# Designing a minibinder against a MarR family regulator

The target is a MarR family winged helix-turn-helix transcriptional regulator from an unclassified Bartonella.

Target sequence: MNKNINPMSSFAISLFRAHQALMDCGEAIANKHDMSAARWKFLGALALAQAPLTVPQIAQDMGLTRQAVQRLADEMNELLYVEVHINPIHKRSKLYSLTRLGEELYNRINDDWLKIAEQLQAKFSPQEVSQSINNLDKFCKAFEDLAK

Starting binder sequence: SFDFVRRLLAGENGKEVMFRLAYFLKAAEQGVLDDDVDDELARELARFVRSLNREEQEELREIVREYWREVREQ

The two are predicted to dock like this:
């Protein structure tokens, strides 16, 4: 029997469960390509930007620490999936972009995700998806406002 | 229009201009755009990005993306 003492507590619990399910799915997809979900997320930050980014910029997009992202950048550069450029604004804060190999890897992983996304679309109307996104945005904004 | 930016990108230092624009456009997207930089060209480009509304910034982002794609294909 569910105990819904406060509907916002129920919402938060559901959000944590949904987040974990998505993370587990992401790890399973990435592992098929000898990658972690973190490495996939890093490649995705660059692929979606379609422009070079610094570690601080990637870290903000990923919600990870700069140190964690720097380690990912070094690893992906050593594997030849990303390349490094001098940053004319801040010479100590390098710019990163996908190589051809990195882009191809991201596309293969993303294709597996898209197969799952297609199955999910069959379970939800477009309106349900849009409302869910809107509700999550409002939730995030409310927490930002409360954090002062 | 973006004729000024397109001429800068077409010039001999186009890649350096693209890096500056990409940096400032991402900073604007993340809500942390700051024009307090020593490089005068960078400062002017930061102020230019700040002067744009949301739709204009997105249009400039597409110009930068097209330039970067062309550079990578060479």
């Amino acid at each position: 029997m569910n105990k819904n003492i406060n509907p916002m507590s129920s919402f938060a619990i559901s959000l944590f469960r949904a987040h974990q399910a998505l993370m587990d799915c992401g790890e399973a997809i990435a592992n098929k390509h000898d990658m972690s979900a973190a490495r996939w997320k890093f490649l995705g930050a660059l692929a979606l930007a379609q422009a070079p980014l610094t570690v601080p910029q990637i870290a903000q997009d990923m919600g990870l620490t700069r140190q964690a992202v720097q380690r990912l950048a070094d690893e992906m550069n050593e594997l030849l999936y990303v390349e490094v450029h001098i940053n004319p604004i801040h010479k100590r804060s390098k710019l990163y972009s996908l190589t051809r190999l990195g882009e191809e890897l991201y596309n293969r992983i993303n294709d597996d995700w898209l197969k799952i996304a297609e199955q999910l679309q069959a379970k939800f109307s477009p309106q349900e998806v849009s409302q869910s996104i809107n509700n999550l945005d409002k939730f995030c904004k409310a927490f930002e406002d409360l954090a002062k | 229009s973006f004729d000024f930016v397109r001429r800068l990108l077409a010039g001999e230092n186009g890649k350096e201009v693209m890096f500056r624009l990409a940096y400032f456009l991402k900073a604007a997207e993340q809500g942390v755009l700051d024009d307090d930089v020593d490089d005068e060209l960078a400062r002017e480009l930061a102020r230019f990005v700040r002067s744009l509304n949301r739709e204009e910034q997105e249009e400039l982002r597409e110009i930068v993306r097209e330039y970067w794609r062309e550079v990578r294909e060479q």

Nothing here is measured in the laboratory: all structures and binding outcomes are computational predictions.

## R20M

Binder R20, on helix 2, rests against P88 and I89 in a target loop. Compared with the starting design, does R20M improve predicted binding?

Yes, it does, and this candidate becomes the running best. Methionine touches the same residues. Both are nonpolar, so a flexible, uncharged side chain may suit them better than arginine does.

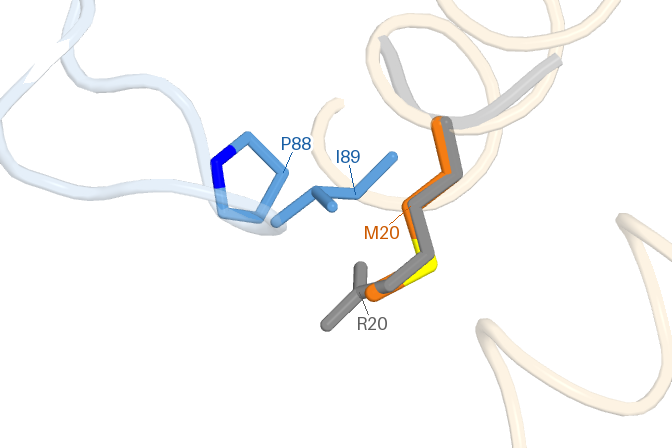
R20M beside target P88 and I89, with the old side chain in gray, the new one in orange and target residues in blue. These views use one predicted model apiece and draw its polar contacts as dashes; the text counts only contacts that most of the models share.

## A22M

Also on helix 2, binder A22 just grazes target A51 and P52. Tighter or looser binding after A22M?

Looser, by prediction, so alanine stays. Methionine makes fuller contact with both residues, yet the design does not benefit. Perhaps the space is too narrow to take a long side chain comfortably.

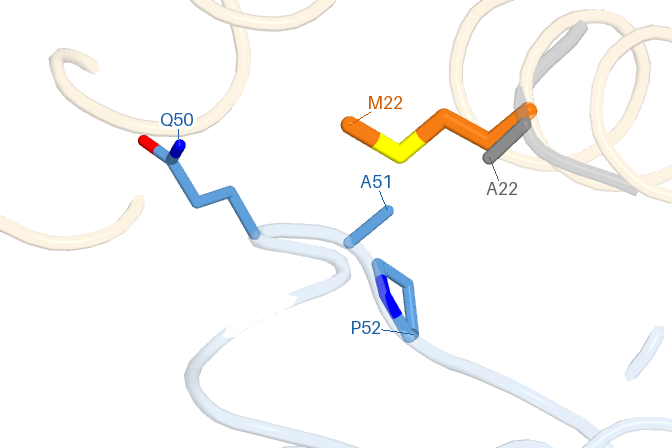
A22M with target Q50, A51 and P52.

## E55D

Binder E55, on helix 4, has no lasting contact with the target. Is shortening it with E55D worthwhile?

Not for binding; essentially no change is expected, and E55 is kept. Aspartate also stays clear of the target and carries the same charge, which probably leaves the interface undisturbed.

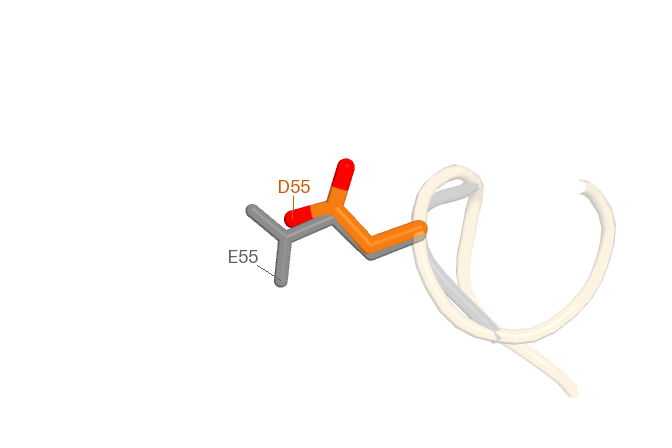
E55D, with no target residue near enough to draw.

## Q30E

Binder Q30, on helix 2, lies against target Q57 and Q60. It hydrogen-bonds to the backbone of Q57 and to D61, and has a backbone hydrogen bond with Q60. Would Q30E make a stronger or a weaker candidate?

Weaker, the prediction says, and Q30 remains. Glutamate still touches Q60, but the position's hydrogen bonds vanish, as does the backbone hydrogen bond between binder Y23 and target Q57. Replacing an amide that donates hydrogen bonds with a negative charge beside the negative D61 is the likely problem.

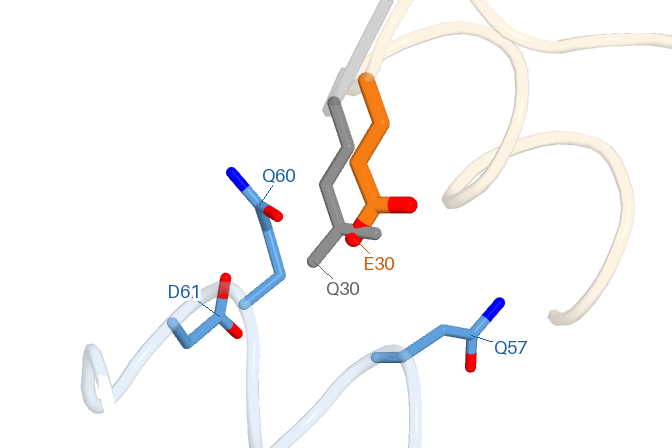
Q30E with target Q57, Q60 and D61.

## Q30G

Q30G removes the side chain that reaches target Q57, Q60 and D61. What is your verdict: a help, a hindrance or neither?

A predicted hindrance, so it is set aside. Glycine keeps no regular contact with the target, and the backbone hydrogen bonds linking binder Y23 to target Q57 and binder R65 to target A49 also disappear. Glutamine seems to help seat the wider interface, and glycine may loosen the helix too.

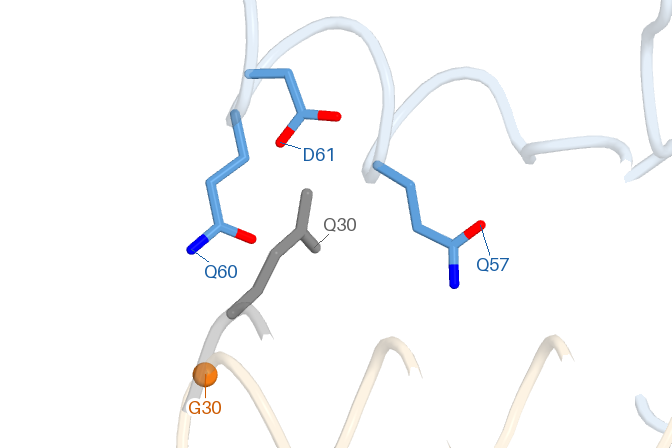
Q30G with target Q57, Q60 and D61.

## F19L

Binder F19, on helix 2, nestles among target P52, H85, P88 and L95. If we introduce F19L, does binding go down?

No, predicted binding holds steady, and the running best keeps F19. Leucine reaches the same residues, suggesting that this largely nonpolar patch does not require an aromatic ring.

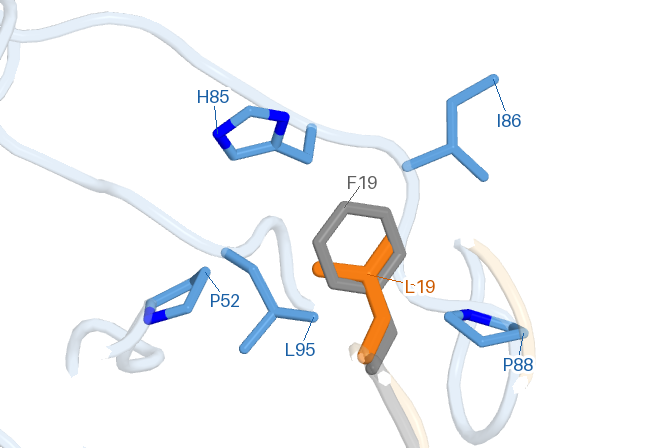
F19L with target P52, H85, I86, P88 and L95.

## K26S

Binder K26, on helix 2, runs along target L53 and Q57 and forms a salt bridge with D61. Does K26S improve on the running best?

No, predicted binding declines sharply, and lysine stays. The candidate cannot be placed on the target with confidence, so there are no new contacts to interpret. Serine presumably lacks both the reach and the charge that this site favors.

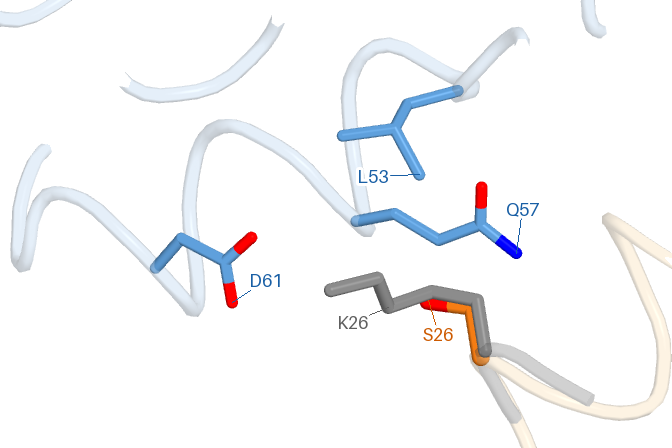
K26S with target L53, Q57 and D61.

## M20L

The methionine carried forward at binder position 20 leans on target P88 and I89. Tighter or looser after M20L?

Much looser, according to the prediction, so M20 is retained. Leucine touches the same residues, and the contacts alone do not explain the drop. Being nonpolar is apparently not enough. Methionine and arginine both have long, flexible chains, whereas leucine's shorter, forked shape may fit poorly.

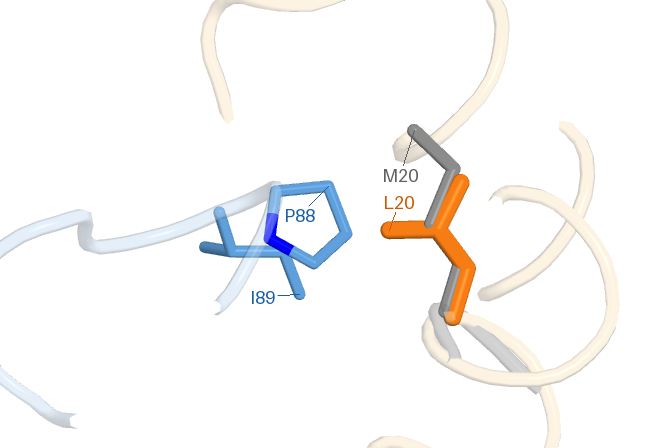
M20L with target P88 and I89.

## F19H

F19H puts a different ring where binder F19 meets target P52, H85, P88 and L95. Is that worth doing?

Probably not; binding is predicted to fall steeply, and F19 stays. Histidine keeps H85, P88 and L95 but loses P52. Since leucine is tolerated here, the likely trouble is placing a polar ring against a mostly greasy surface.

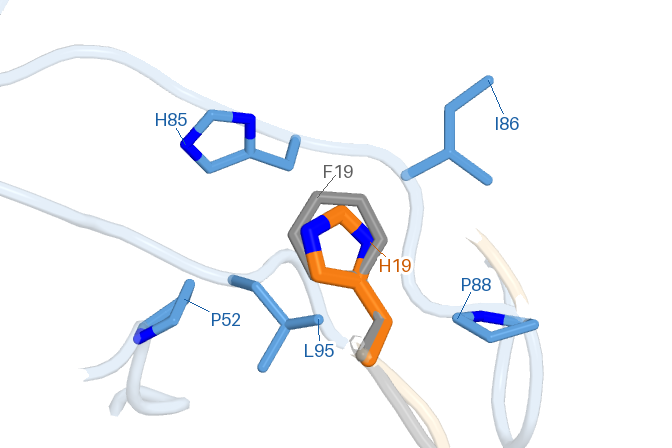
F19H with target P52, H85, I86, P88 and L95.

## Q30N

Binder Q30 hydrogen-bonds with target Q57, Q60 and D61. Q30N keeps its amide on a chain one carbon shorter. Would this candidate bind more strongly or more weakly?

More weakly, as modelled, so glutamine is kept. Asparagine touches only Q60 and makes none of those hydrogen bonds. Taken with glutamate and glycine, this suggests that the position needs both the amide and the length to deliver it.

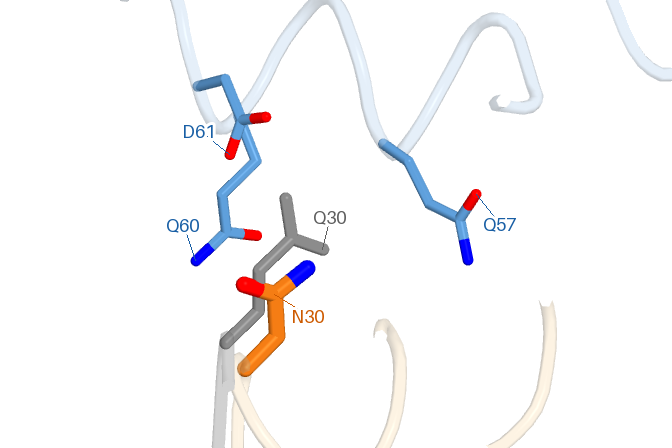
Q30N with target Q57, Q60 and D61.

## W68Q

From helix 4, binder W68 covers target P52 and the strand residues H85 and S97. Is W68Q a help, a hindrance or neither?

A major hindrance to predicted binding, and W68 remains. Glutamine holds on to P52 alone. Tryptophan's broad, flat ring probably spans the target's loop and strands in a way that a smaller, polar side chain cannot.

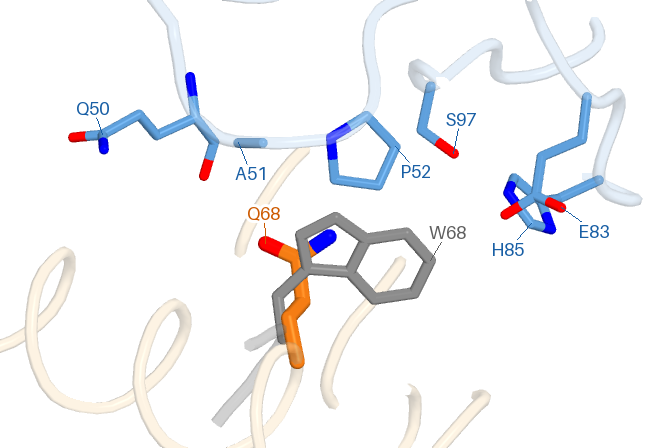
W68Q with target Q50, A51, P52, E83, H85 and S97.

## F19M

Return to binder F19 and its target neighbors P52, H85, P88 and L95. Does binding drop if we introduce F19M?

No, it is expected to stay about level, and the running best is unchanged. Like leucine, methionine preserves all of these contacts, including the one with P52 that histidine loses. The patch seems to accept several shapes of sizeable nonpolar side chain.

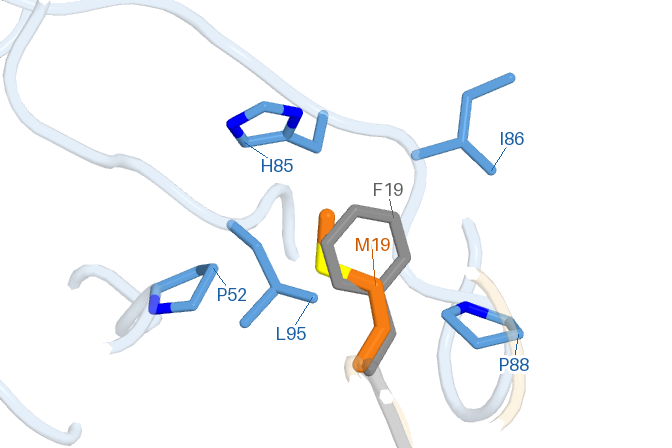
F19M with target P52, H85, I86, P88 and L95.

## R69F

Binder R69, on helix 4, only brushes target Q50. Set against the running best, does R69F bind better?

No, computed binding declines, and arginine stays. Phenylalanine sits more fully against Q50, and a salt bridge appears between binder E73 and target R100. These gains do not explain the loss, though a greasy ring may be ill suited to this polar edge of the interface.

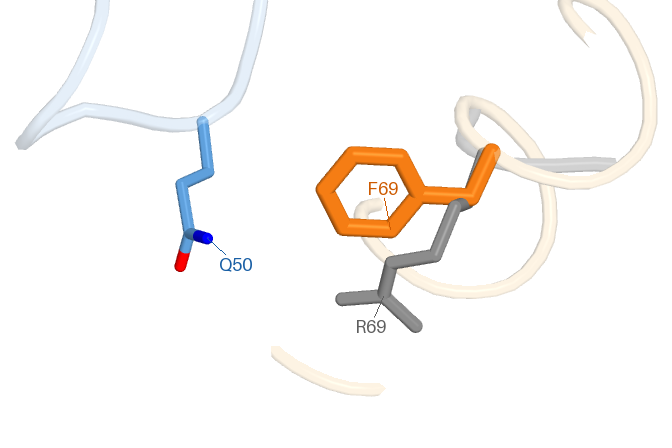
R69F with target Q50.

## A46Q

Binder A46 lies on helix 3 and makes no consistent contact with the target. Tighter or looser after A46Q?

Tighter, by prediction, and this candidate becomes the running best, carrying both R20M and A46Q. Glutamine does not engage the target either. Elsewhere, binder D34, in a loop, now touches and hydrogen-bonds to target H90, while binder Y23 gives up its hydrogen bond to that histidine. The effect is presumably indirect, perhaps a shift in how the binder presents its loop.

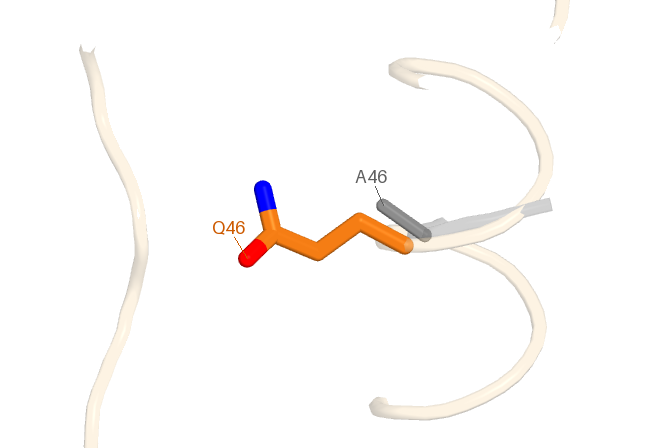
A46Q, with no target residue close enough to show.

## K26Q

Binder K26 lies along target L53 and Q57 and pairs its charge with D61. Is K26Q worth making?

Probably not; a large fall in binding is predicted, so K26 is kept. Glutamine still contacts L53 and Q57 and even hydrogen-bonds to D61, but the salt bridge is gone. With serine also faring badly, the positive charge looks like the important feature.

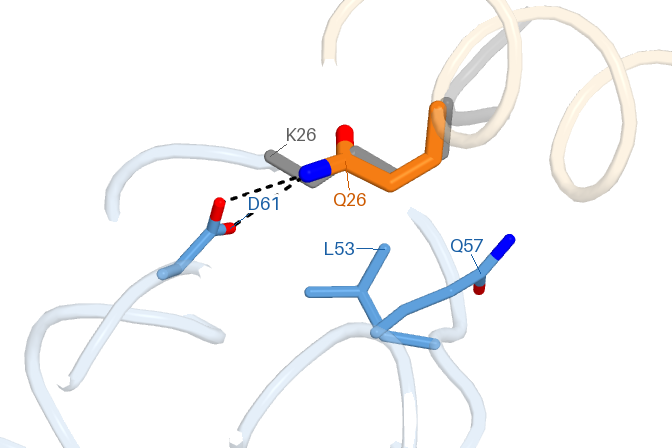
K26Q with target L53, Q57 and D61.

## F24L

Binder F24, on helix 2, sits against target I89. Would F24L give a stronger or a weaker candidate?

Neither; the two are predicted to be about equivalent, and F24 stays. Leucine maintains the contact, and binder A42 now meets I89 as well. A smaller nonpolar side chain seems sufficient here.

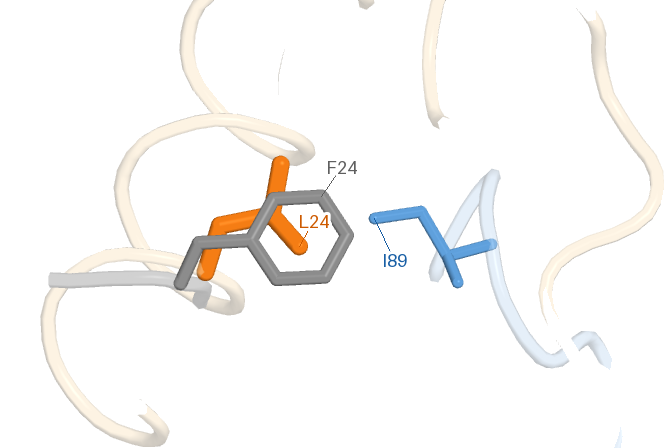
F24L with target I89.

## The final design

The best design overall carries R20M and A46Q. It is predicted to bind far better than the starting design, and its interface is modelled with confidence.

Final binder sequence: SFDFVRRLLAGENGKEVMFMLAYFLKAAEQGVLDDDVDDELARELQRFVRSLNREEQEELREIVREYWREVREQ

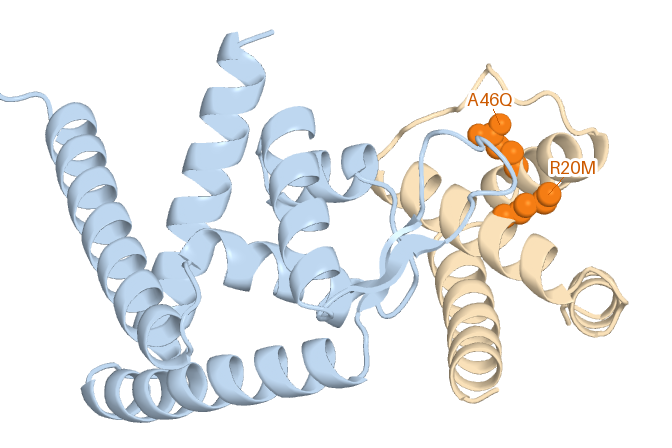
The whole final complex, with the target in pale blue, the binder in pale orange and the side chains that differ from the start as orange spheres.

## What this target wants from a binder

The predictions favor nonpolar cover over the target surface formed by P52, H85, P88, I89 and L95. On the binder, position 19 accepts phenylalanine, leucine or methionine, but not histidine, and position 24 accepts phenylalanine or leucine. Position 20 is more selective, preferring methionine to arginine and faring much worse with leucine. At 68, the broad tryptophan is strongly favored over glutamine.

Around target Q57, Q60 and D61, the predictions favor precise polar partners: a positively charged lysine at binder position 26 and a glutamine at 30. Avoid neutralizing the former, and avoid shortening the latter or making it acidic. Binder Y23, R65 and R72 also contribute contacts, including R72's salt bridge with target E103, but their side-chain preferences are untested.

Extra contact is no guarantee of a predicted gain, as methionine at binder position 22 and phenylalanine at 69 show. Away from the interface, the predictions favor glutamine over alanine at 46, so positions that do not touch the target deserve attention too.